# Reading a Nanobody Interface on the ATP Synthase Epsilon Chain

The most distinctive feature of this site was an arginine on a beta strand: a long, positively charged side chain bordered by small nonpolar residues on one side and by a helix carrying more positive charge on the other. It belonged to the target, the epsilon chain of ATP synthase from Bacillota. A binder here had to deal with both greasy and charged ground.

The binder was a nanobody. Structures and outcomes alike were computed: each verdict below reports how a structure prediction model saw the interface, and nothing was measured at the bench.

Target sequence: MENKIHLQITTAGGTVCDEMANYVAVPLTDGEAGILANHANMIGALNEGVVRYKIDDEMHFAAVSGGVMSVADNELIILARSAERAENIDLARAQASAARAKERIATKADNLDLKRAELSLHRALAREKAYTMLHKN

Starting nanobody: QVQLQESGGGLVQAGGSLRLSCAASGSVSYRSIMGWYRQAPGKQRELVAVIQGDITLYADSVKGRFTISRDNAKNTVYLQMDSLRPEDTAVYYCNAEADDDDYGDYWGQGTQVTVSS

Predicted starting complex, target first:
Amino acid sequence: MENKIHLQITTAGGTVCDEMANYVAVPLTDGEAGILANHANMIGALNEGVVRYKIDDEMHFAAVSGGVMSVADNELIILARSAERAENIDLARAQASAARAKERIATKADNLDLKRAELSLHRALAREKAYTMLHKN
Amino acid sequence: QVQLQESGGGLVQAGGSLRLSCAASGSVSYRSIMGWYRQAPGKQRELVAVIQGDITLYADSVKGRFTISRDNAKNTVYLQMDSLRPEDTAVYYCNAEADDDDYGDYWGQGTQVTVSS
């Protein structure tokens, strides 16, 4: 389709997203990247956050945590450690995960435990954010 | 916990080949994202190649010359580096992303690759 890029988001559990999108915003470790059709070749590490993608005049959202993205030959491939479409997110579960992570951080756990708690918090916040973005519209 | 041990680096003439190995211990599965990054002196660390299951991704600068592969029985990821160039000179780091609720990433100590002209 002219003016669209093929977006694939996959995890160990399988395909989360396989769509033709007009625009995709990807959270990378050094900032958000906006990807349109025929984008130059690129590879980057994902940040915890929300992939925003537009299909015809509708915005869609997926929470992602960990992994990499690659764009080449009008294909945008995201290999994520975890990913969920916003419509599949259980908000209460995400909120509970955030609360557990905040408690671990507040108890001043050792360095390794703190790193894991911070990553868990960022994953949970990304899920909350994706849910909120979907349900505001 | 995951520990990663790289090996296979060394000095090689331009146009030559090396094979890097990364042996993983601990809880790493076929579905874990594993890969190779490199860092040349004075430069930022850059992604070289990743593998998850059967899916492989490569940086443009190495596409067609480098091949990432995995031997799940040995819990080992390889980087076959062919047609080496002086600009491939760097410390190469193995990386693994943790699955499940054990969120984190793990890095090896790095192995030096030096390509002489």

Numbering runs sequentially along each chain shown, not by an antibody scheme.

The arginine was the target's R81. In the starting model, the binder's E97, in CDR3, formed a salt bridge with it and hydrogen-bonded to the backbone of the target's G67. Binder residues I33 (CDR1), I55 and L57 (both CDR2) covered the target's L79 and its neighbors, while L47 and V50 lay against V68. Near the target's helices, binder acids D102 and D105 paired with R116 and K115. Each candidate below was compared with the template, meaning the best design so far.

## 1. Y103->F

Entry for Y103->F; relative to the template, predicted binding persisted unchanged. The template was kept.

Y103 sat in CDR3, where its ring lay against the target's R81, S120 and R123 and its side chain hydrogen-bonded to R123. Phenylalanine keeps the ring but lacks the hydroxyl, so that hydrogen bond could not be kept. The model did not settle on a confident placement for the mutant, so its contacts cannot explain the result.

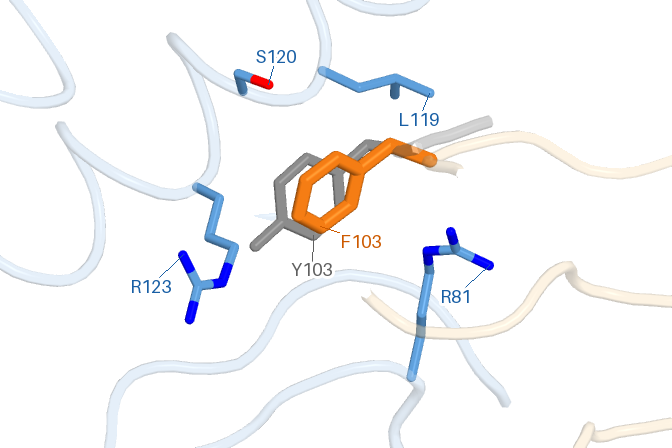
Close-up of Y103->F, with the old side chain in gray, the new one in orange and the target's R81, S120, R123 and L119 in blue. Dashes in these pictures mark polar contacts in a single prediction; only those that persist from model to model count as bonds in the text.

## 2. L57->I, A98->M, Y103->N

Here L57->I, A98->M and Y103->N were examined together. Predicted binding to the target was unaffected by them, and the template stayed as it was.

In CDR2, L57 had covered the target's S70, I77 and L79; isoleucine covered I43, S70 and L79 instead. In CDR3, residue 98 only grazed R81 both before and after. N103 lost the tyrosine's firm contacts and its hydrogen bond to R123. Elsewhere, the binder's E97 and D99 came to rest against R81, while D60 let go of the target's N41. Gains and losses may have offset one another, but the three mutations cannot be separated.

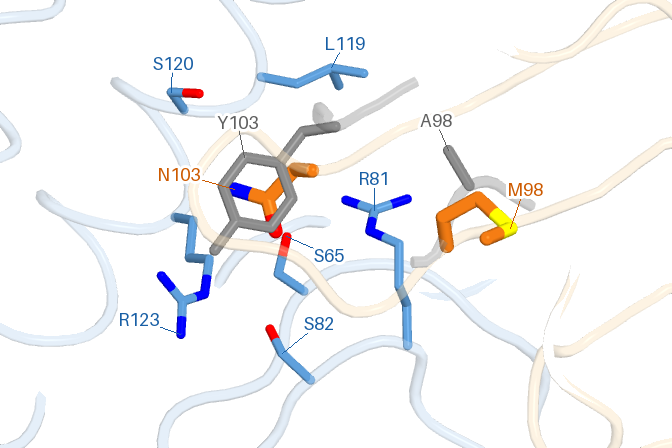
Close-up of Y103->N and A98->M near the target's S65, R81, S82, L119, S120 and R123.

## 3. Q52->M

The Q52->M variant's predicted grip on the target was far tighter than before. This mutation was carried forward into the template.

Q52, in CDR2, had only brushed the target's T10, T11, A12, L79 and A80. Methionine made firm contact with T10, T11 and L79. A likely reason is polarity: a nonpolar side chain suits a leucine better than glutamine's polar amide does.

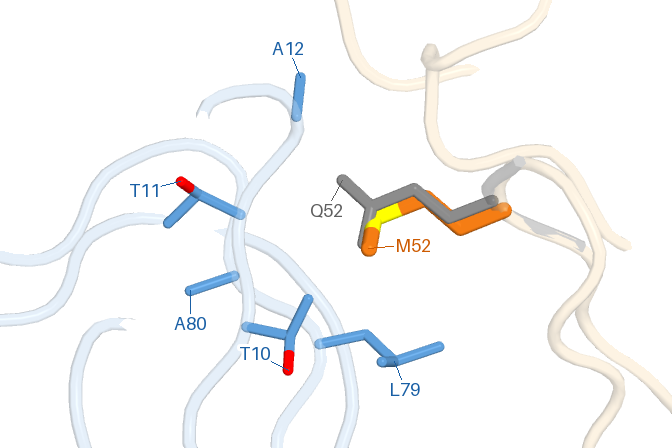
Close-up of Q52->M beside the target's T10, T11, A12, L79 and A80.

## 4. A59->D

Introducing A59->D into the binder left its predicted affinity for the target unchanged. The template was kept.

A59 lay at the far end of CDR2 and had grazed the target's I43. Aspartate made a fuller contact with the same residue. More contact did not mean better predicted binding here, perhaps because a charged group gains little from a nonpolar isoleucine.

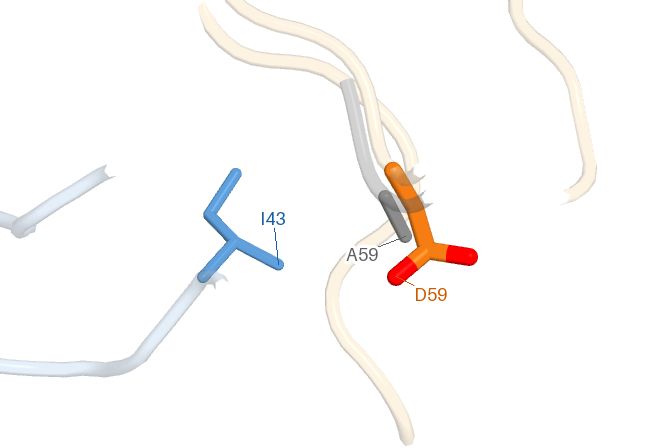
Close-up of A59->D next to the target's I43.

## 5. I33->V

Consider I33->V, which was predicted to worsen binding, and by a large margin. The template was kept.

I33, in CDR1, rested on the target's L79 and A80. Valine is also nonpolar, but smaller by one carbon. The lost bulk may have left this nonpolar patch poorly filled. That remains a guess, because the model gave no confident placement from which new contacts could be read.

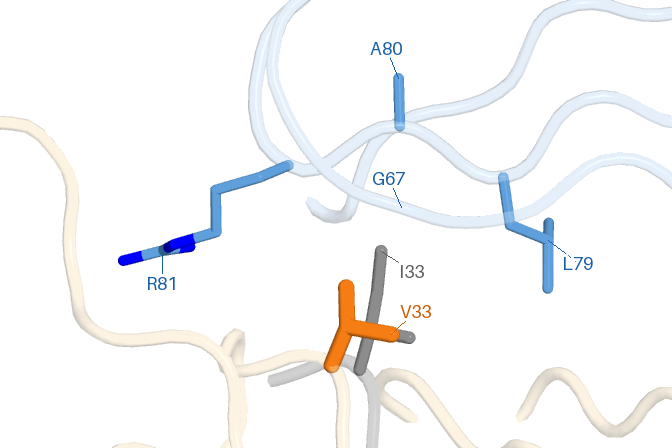
Close-up of I33->V by the target's G67, L79, A80 and R81.

## 6. I55->Y

It seemed that I55->Y, when placed in the template, was unfavorable to predicted binding. The loss was plain, though not extreme, and the template was kept.

I55, in CDR2, had lain against the target's L79. Tyrosine kept that contact and added T10. Meanwhile, the binder's I33 lost its contact with L79 and touched R81 instead. The larger side chain may have crowded I33 off the leucine, so that a new contact came at the expense of an existing one.

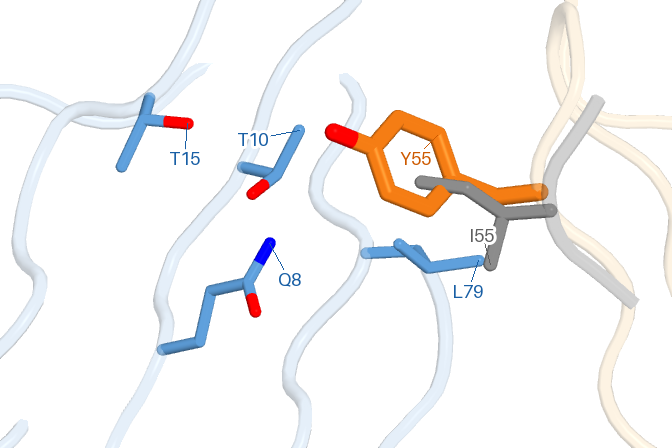
Close-up of I55->Y around the target's Q8, T10, T15 and L79.

## 7. Y103->V

Entry for Y103->V; relative to the template, predicted binding held steady. The template was kept.

In this template, Y103 no longer held the target firmly: it only skimmed R81, R116 and L119. Valine rested on R116, and the backbone of the binder's D105 gained a hydrogen bond to K115. Replacing a loosely engaged tyrosine probably cost little, and the new contacts brought no predicted benefit.

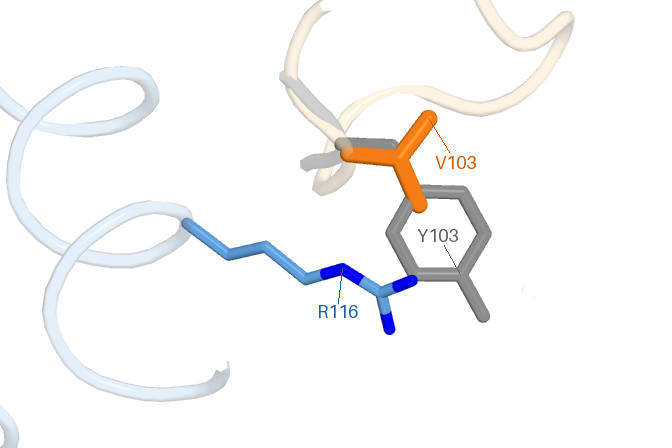
Close-up of Y103->V and the target's R116.

## 8. E97->L

Here E97->L was examined. Predicted binding to the target was greatly enhanced by it, and the mutation joined Q52->M in the template.

E97, in CDR3, had made a salt bridge with the target's R81 and a side-chain hydrogen bond to the backbone of G67. Leucine can make neither. It lay against G66, G67 and R81 instead, and the backbone of the binder's Y103 gained a hydrogen bond to R81. Giving up a salt bridge may look like a bad trade, but an uncharged side chain avoids the cost of burying a charge, which may be why leucine fared better.

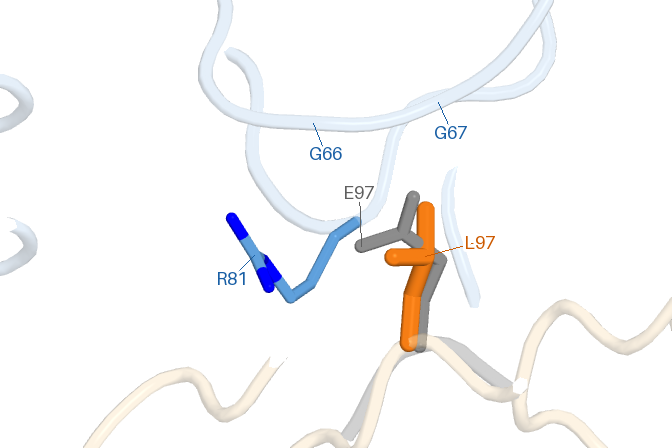
Close-up of E97->L against the target's G66, G67 and R81.

## 9. Y103->E

The Y103->E variant's predicted grip on the target was no tighter or looser than before. The template was kept.

In the current template, Y103 touched the target's R81, S82 and R123, with a side-chain hydrogen bond to R123 and a backbone one to R81. Glutamate kept the backbone bond, stayed against R81 and R123, and added a hydrogen bond to S120 and a salt bridge with R123. Its negative charge suits an arginine, but that gain may have been balanced by the loss of the tyrosine's ring.

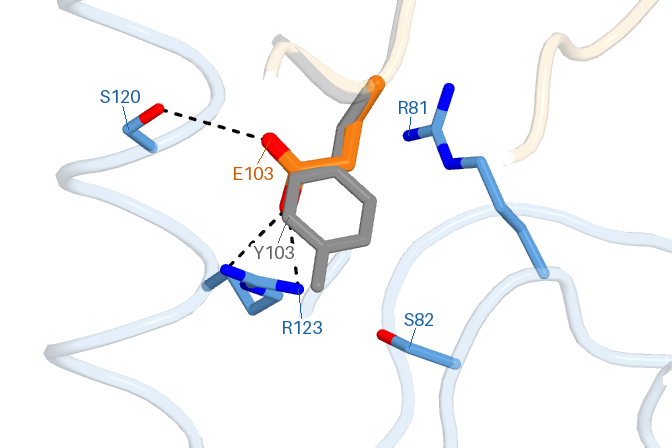
Close-up of Y103->E among the target's R81, S82, S120 and R123.

## 10. M52->H, A98->D, D105->G

Introducing M52->H, A98->D and D105->G into the binder together decreased its predicted affinity for the target by a large margin. The template was kept.

M52 had been in firm contact with the target's T10, T11 and L79. In CDR3, A98 only grazed R81, and D105 only skimmed R81, K115 and L119. No confident placement emerged for the mutant. Swapping methionine for the more polar histidine is a plausible source of harm, since M52 had the most contact to lose, but the three changes were never separated.

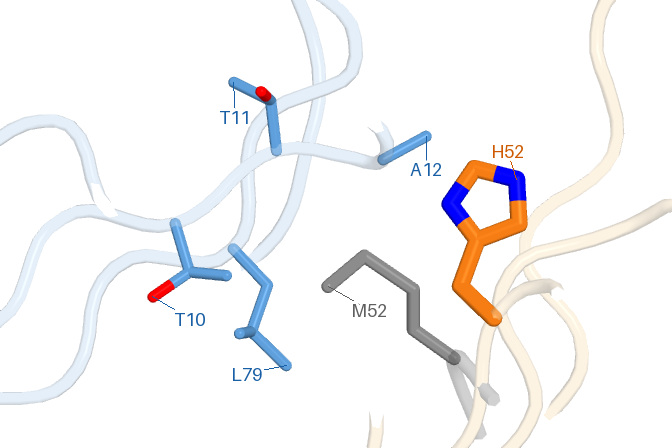
Close-up of M52->H near the target's T10, T11, A12 and L79.

## 11. A98->P, D101->V, Y103->E

Consider A98->P, D101->V and Y103->E, which together were predicted to improve binding, by a plain margin. All three were carried forward into the template.

All sat in CDR3. The backbone of P98 hydrogen-bonded to the target's R81, which A98 had only grazed. D101 had held no steady contact; V101 lay against R81 and R123. E103 kept only its backbone bond to R81. Nearby, the binder's D100 gained a backbone hydrogen bond to R81 and a salt bridge with R116, while L97 moved off G66. Y103->E alone had been neutral in this same template, so the gain probably needed one or both of the other mutations. Which one mattered was not isolated.

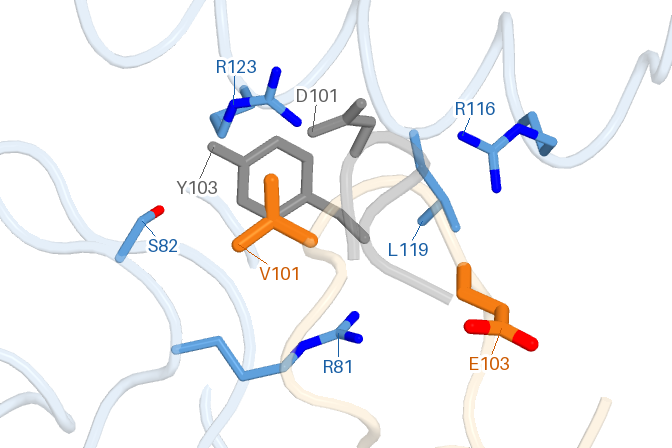
Close-up of Y103->E and D101->V by the target's R81, S82, R116, L119 and R123.

## 12. D102->E

It seemed that D102->E, when placed in the template, was inconsequential for predicted binding. The template was kept.

D102, in CDR3, touched the target's S120 and formed a salt bridge with R123. Glutamate stayed by S120, adding a hydrogen bond, but paired with R104 and R116 instead. Meanwhile, the binder's I33 lost its contact with L79. Both side chains carry a negative charge, and this helix offers several positive partners, so one pairing may simply have replaced another.

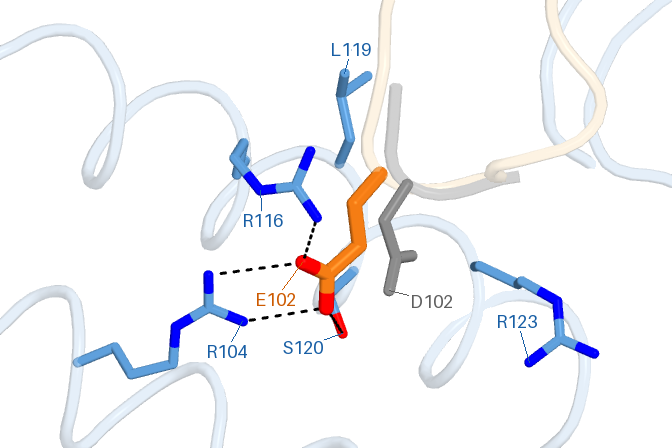
Close-up of D102->E facing the target's R104, R116, L119, S120 and R123.

## 13. Y58->F, A59->F, L97->R

Entry for Y58->F, A59->F and L97->R; relative to the template, predicted binding deteriorated severely. The template was kept.

In CDR2, residue 58 grazed the target's I43 before and after, while F59 made firmer contact with it. In CDR3, R97 stayed against R81 and added a side-chain hydrogen bond to the backbone of G67. Contacts were gained, yet the prediction fell sharply. One likely factor is that R97 set a positive charge beside the target's own arginine, though the phenylalanines cannot be cleared of blame.

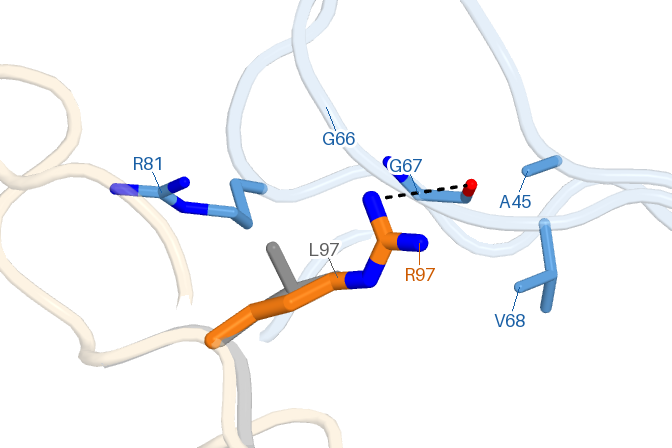
Close-up of L97->R near the target's A45, G66, G67, V68 and R81.

## 14. P98->L

Here P98->L was examined. Predicted binding to the target was diminished by it, by a plain margin, and the template was kept.

The backbone of P98 had hydrogen-bonded to the target's R81. With leucine, that bond was gone and only a glancing contact remained, although the binder's D102 gained a hydrogen bond to S120. Proline is more rigid than leucine, which may have helped hold the loop in place.

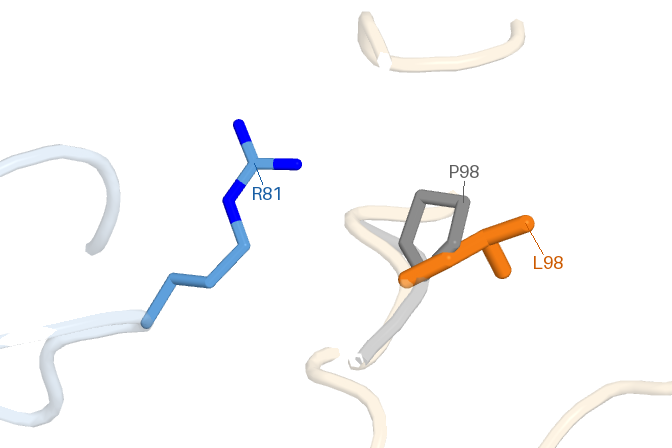
Close-up of P98->L beside the target's R81.

## 15. R31->L

The R31->L variant's predicted grip on the target was neither tighter nor looser than before. The template was kept.

R31, in CDR1, lay against the target's A12; L31 made no steady contact. Other binder residues shifted: I33 touched R81, L97 touched G67 and V101 touched S65, while D102 lost its salt bridge with R123. The small alanine probably offered the arginine little to hold, so its loss could be absorbed.

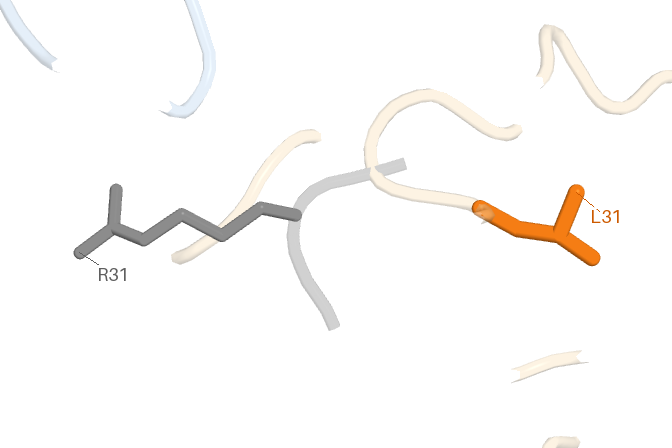
Close-up of R31->L, with the old binder laid onto the new pose and no target residue close enough to be drawn.

## The best design

The best design overall was the template from candidate 11, carrying Q52->M, E97->L, A98->P, D101->V and Y103->E. Its predicted binding was far better than the starting nanobody's, and its modelled interface was confident.

Final nanobody: QVQLQESGGGLVQAGGSLRLSCAASGSVSYRSIMGWYRQAPGKQRELVAVIMGDITLYADSVKGRFTISRDNAKNTVYLQMDSLRPEDTAVYYCNALPDDVDEGDYWGQGTQVTVSS

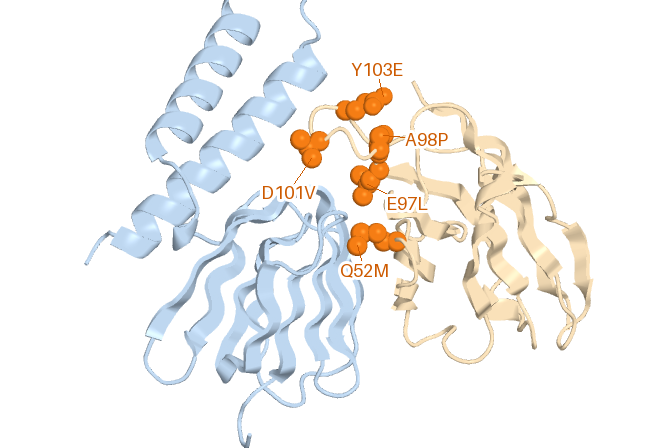
The whole final complex, with the target in pale blue, the binder in pale orange and the side chains that differ from the start as orange spheres.

## What this target wants from a binder

The predictions favored a nonpolar core around the target's L79. Position 33 wanted isoleucine, as even valine was predicted to be much weaker. Position 52 wanted methionine rather than glutamine, and position 55 favored isoleucine over the bulkier tyrosine. L47, V50 and L57 completed this surface, though none was tested alone.

Around R81, the predictions favored leucine over glutamate at position 97; arginine there appeared only in a failed combination. Proline at 98 was favored over leucine in the final setting. Valine at 101 came in only with other mutations, so its own value is uncertain.

Facing the positively charged helix, an acid at 102 suited the site, and aspartate and glutamate were predicted to do equally well. Positions 31 and 103 were tolerant when changed alone, as was 59 when changed to aspartate.

What to avoid, on these predictions, is trimming residue 33, enlarging residue 55, or assuming that an extra contact or salt bridge must help.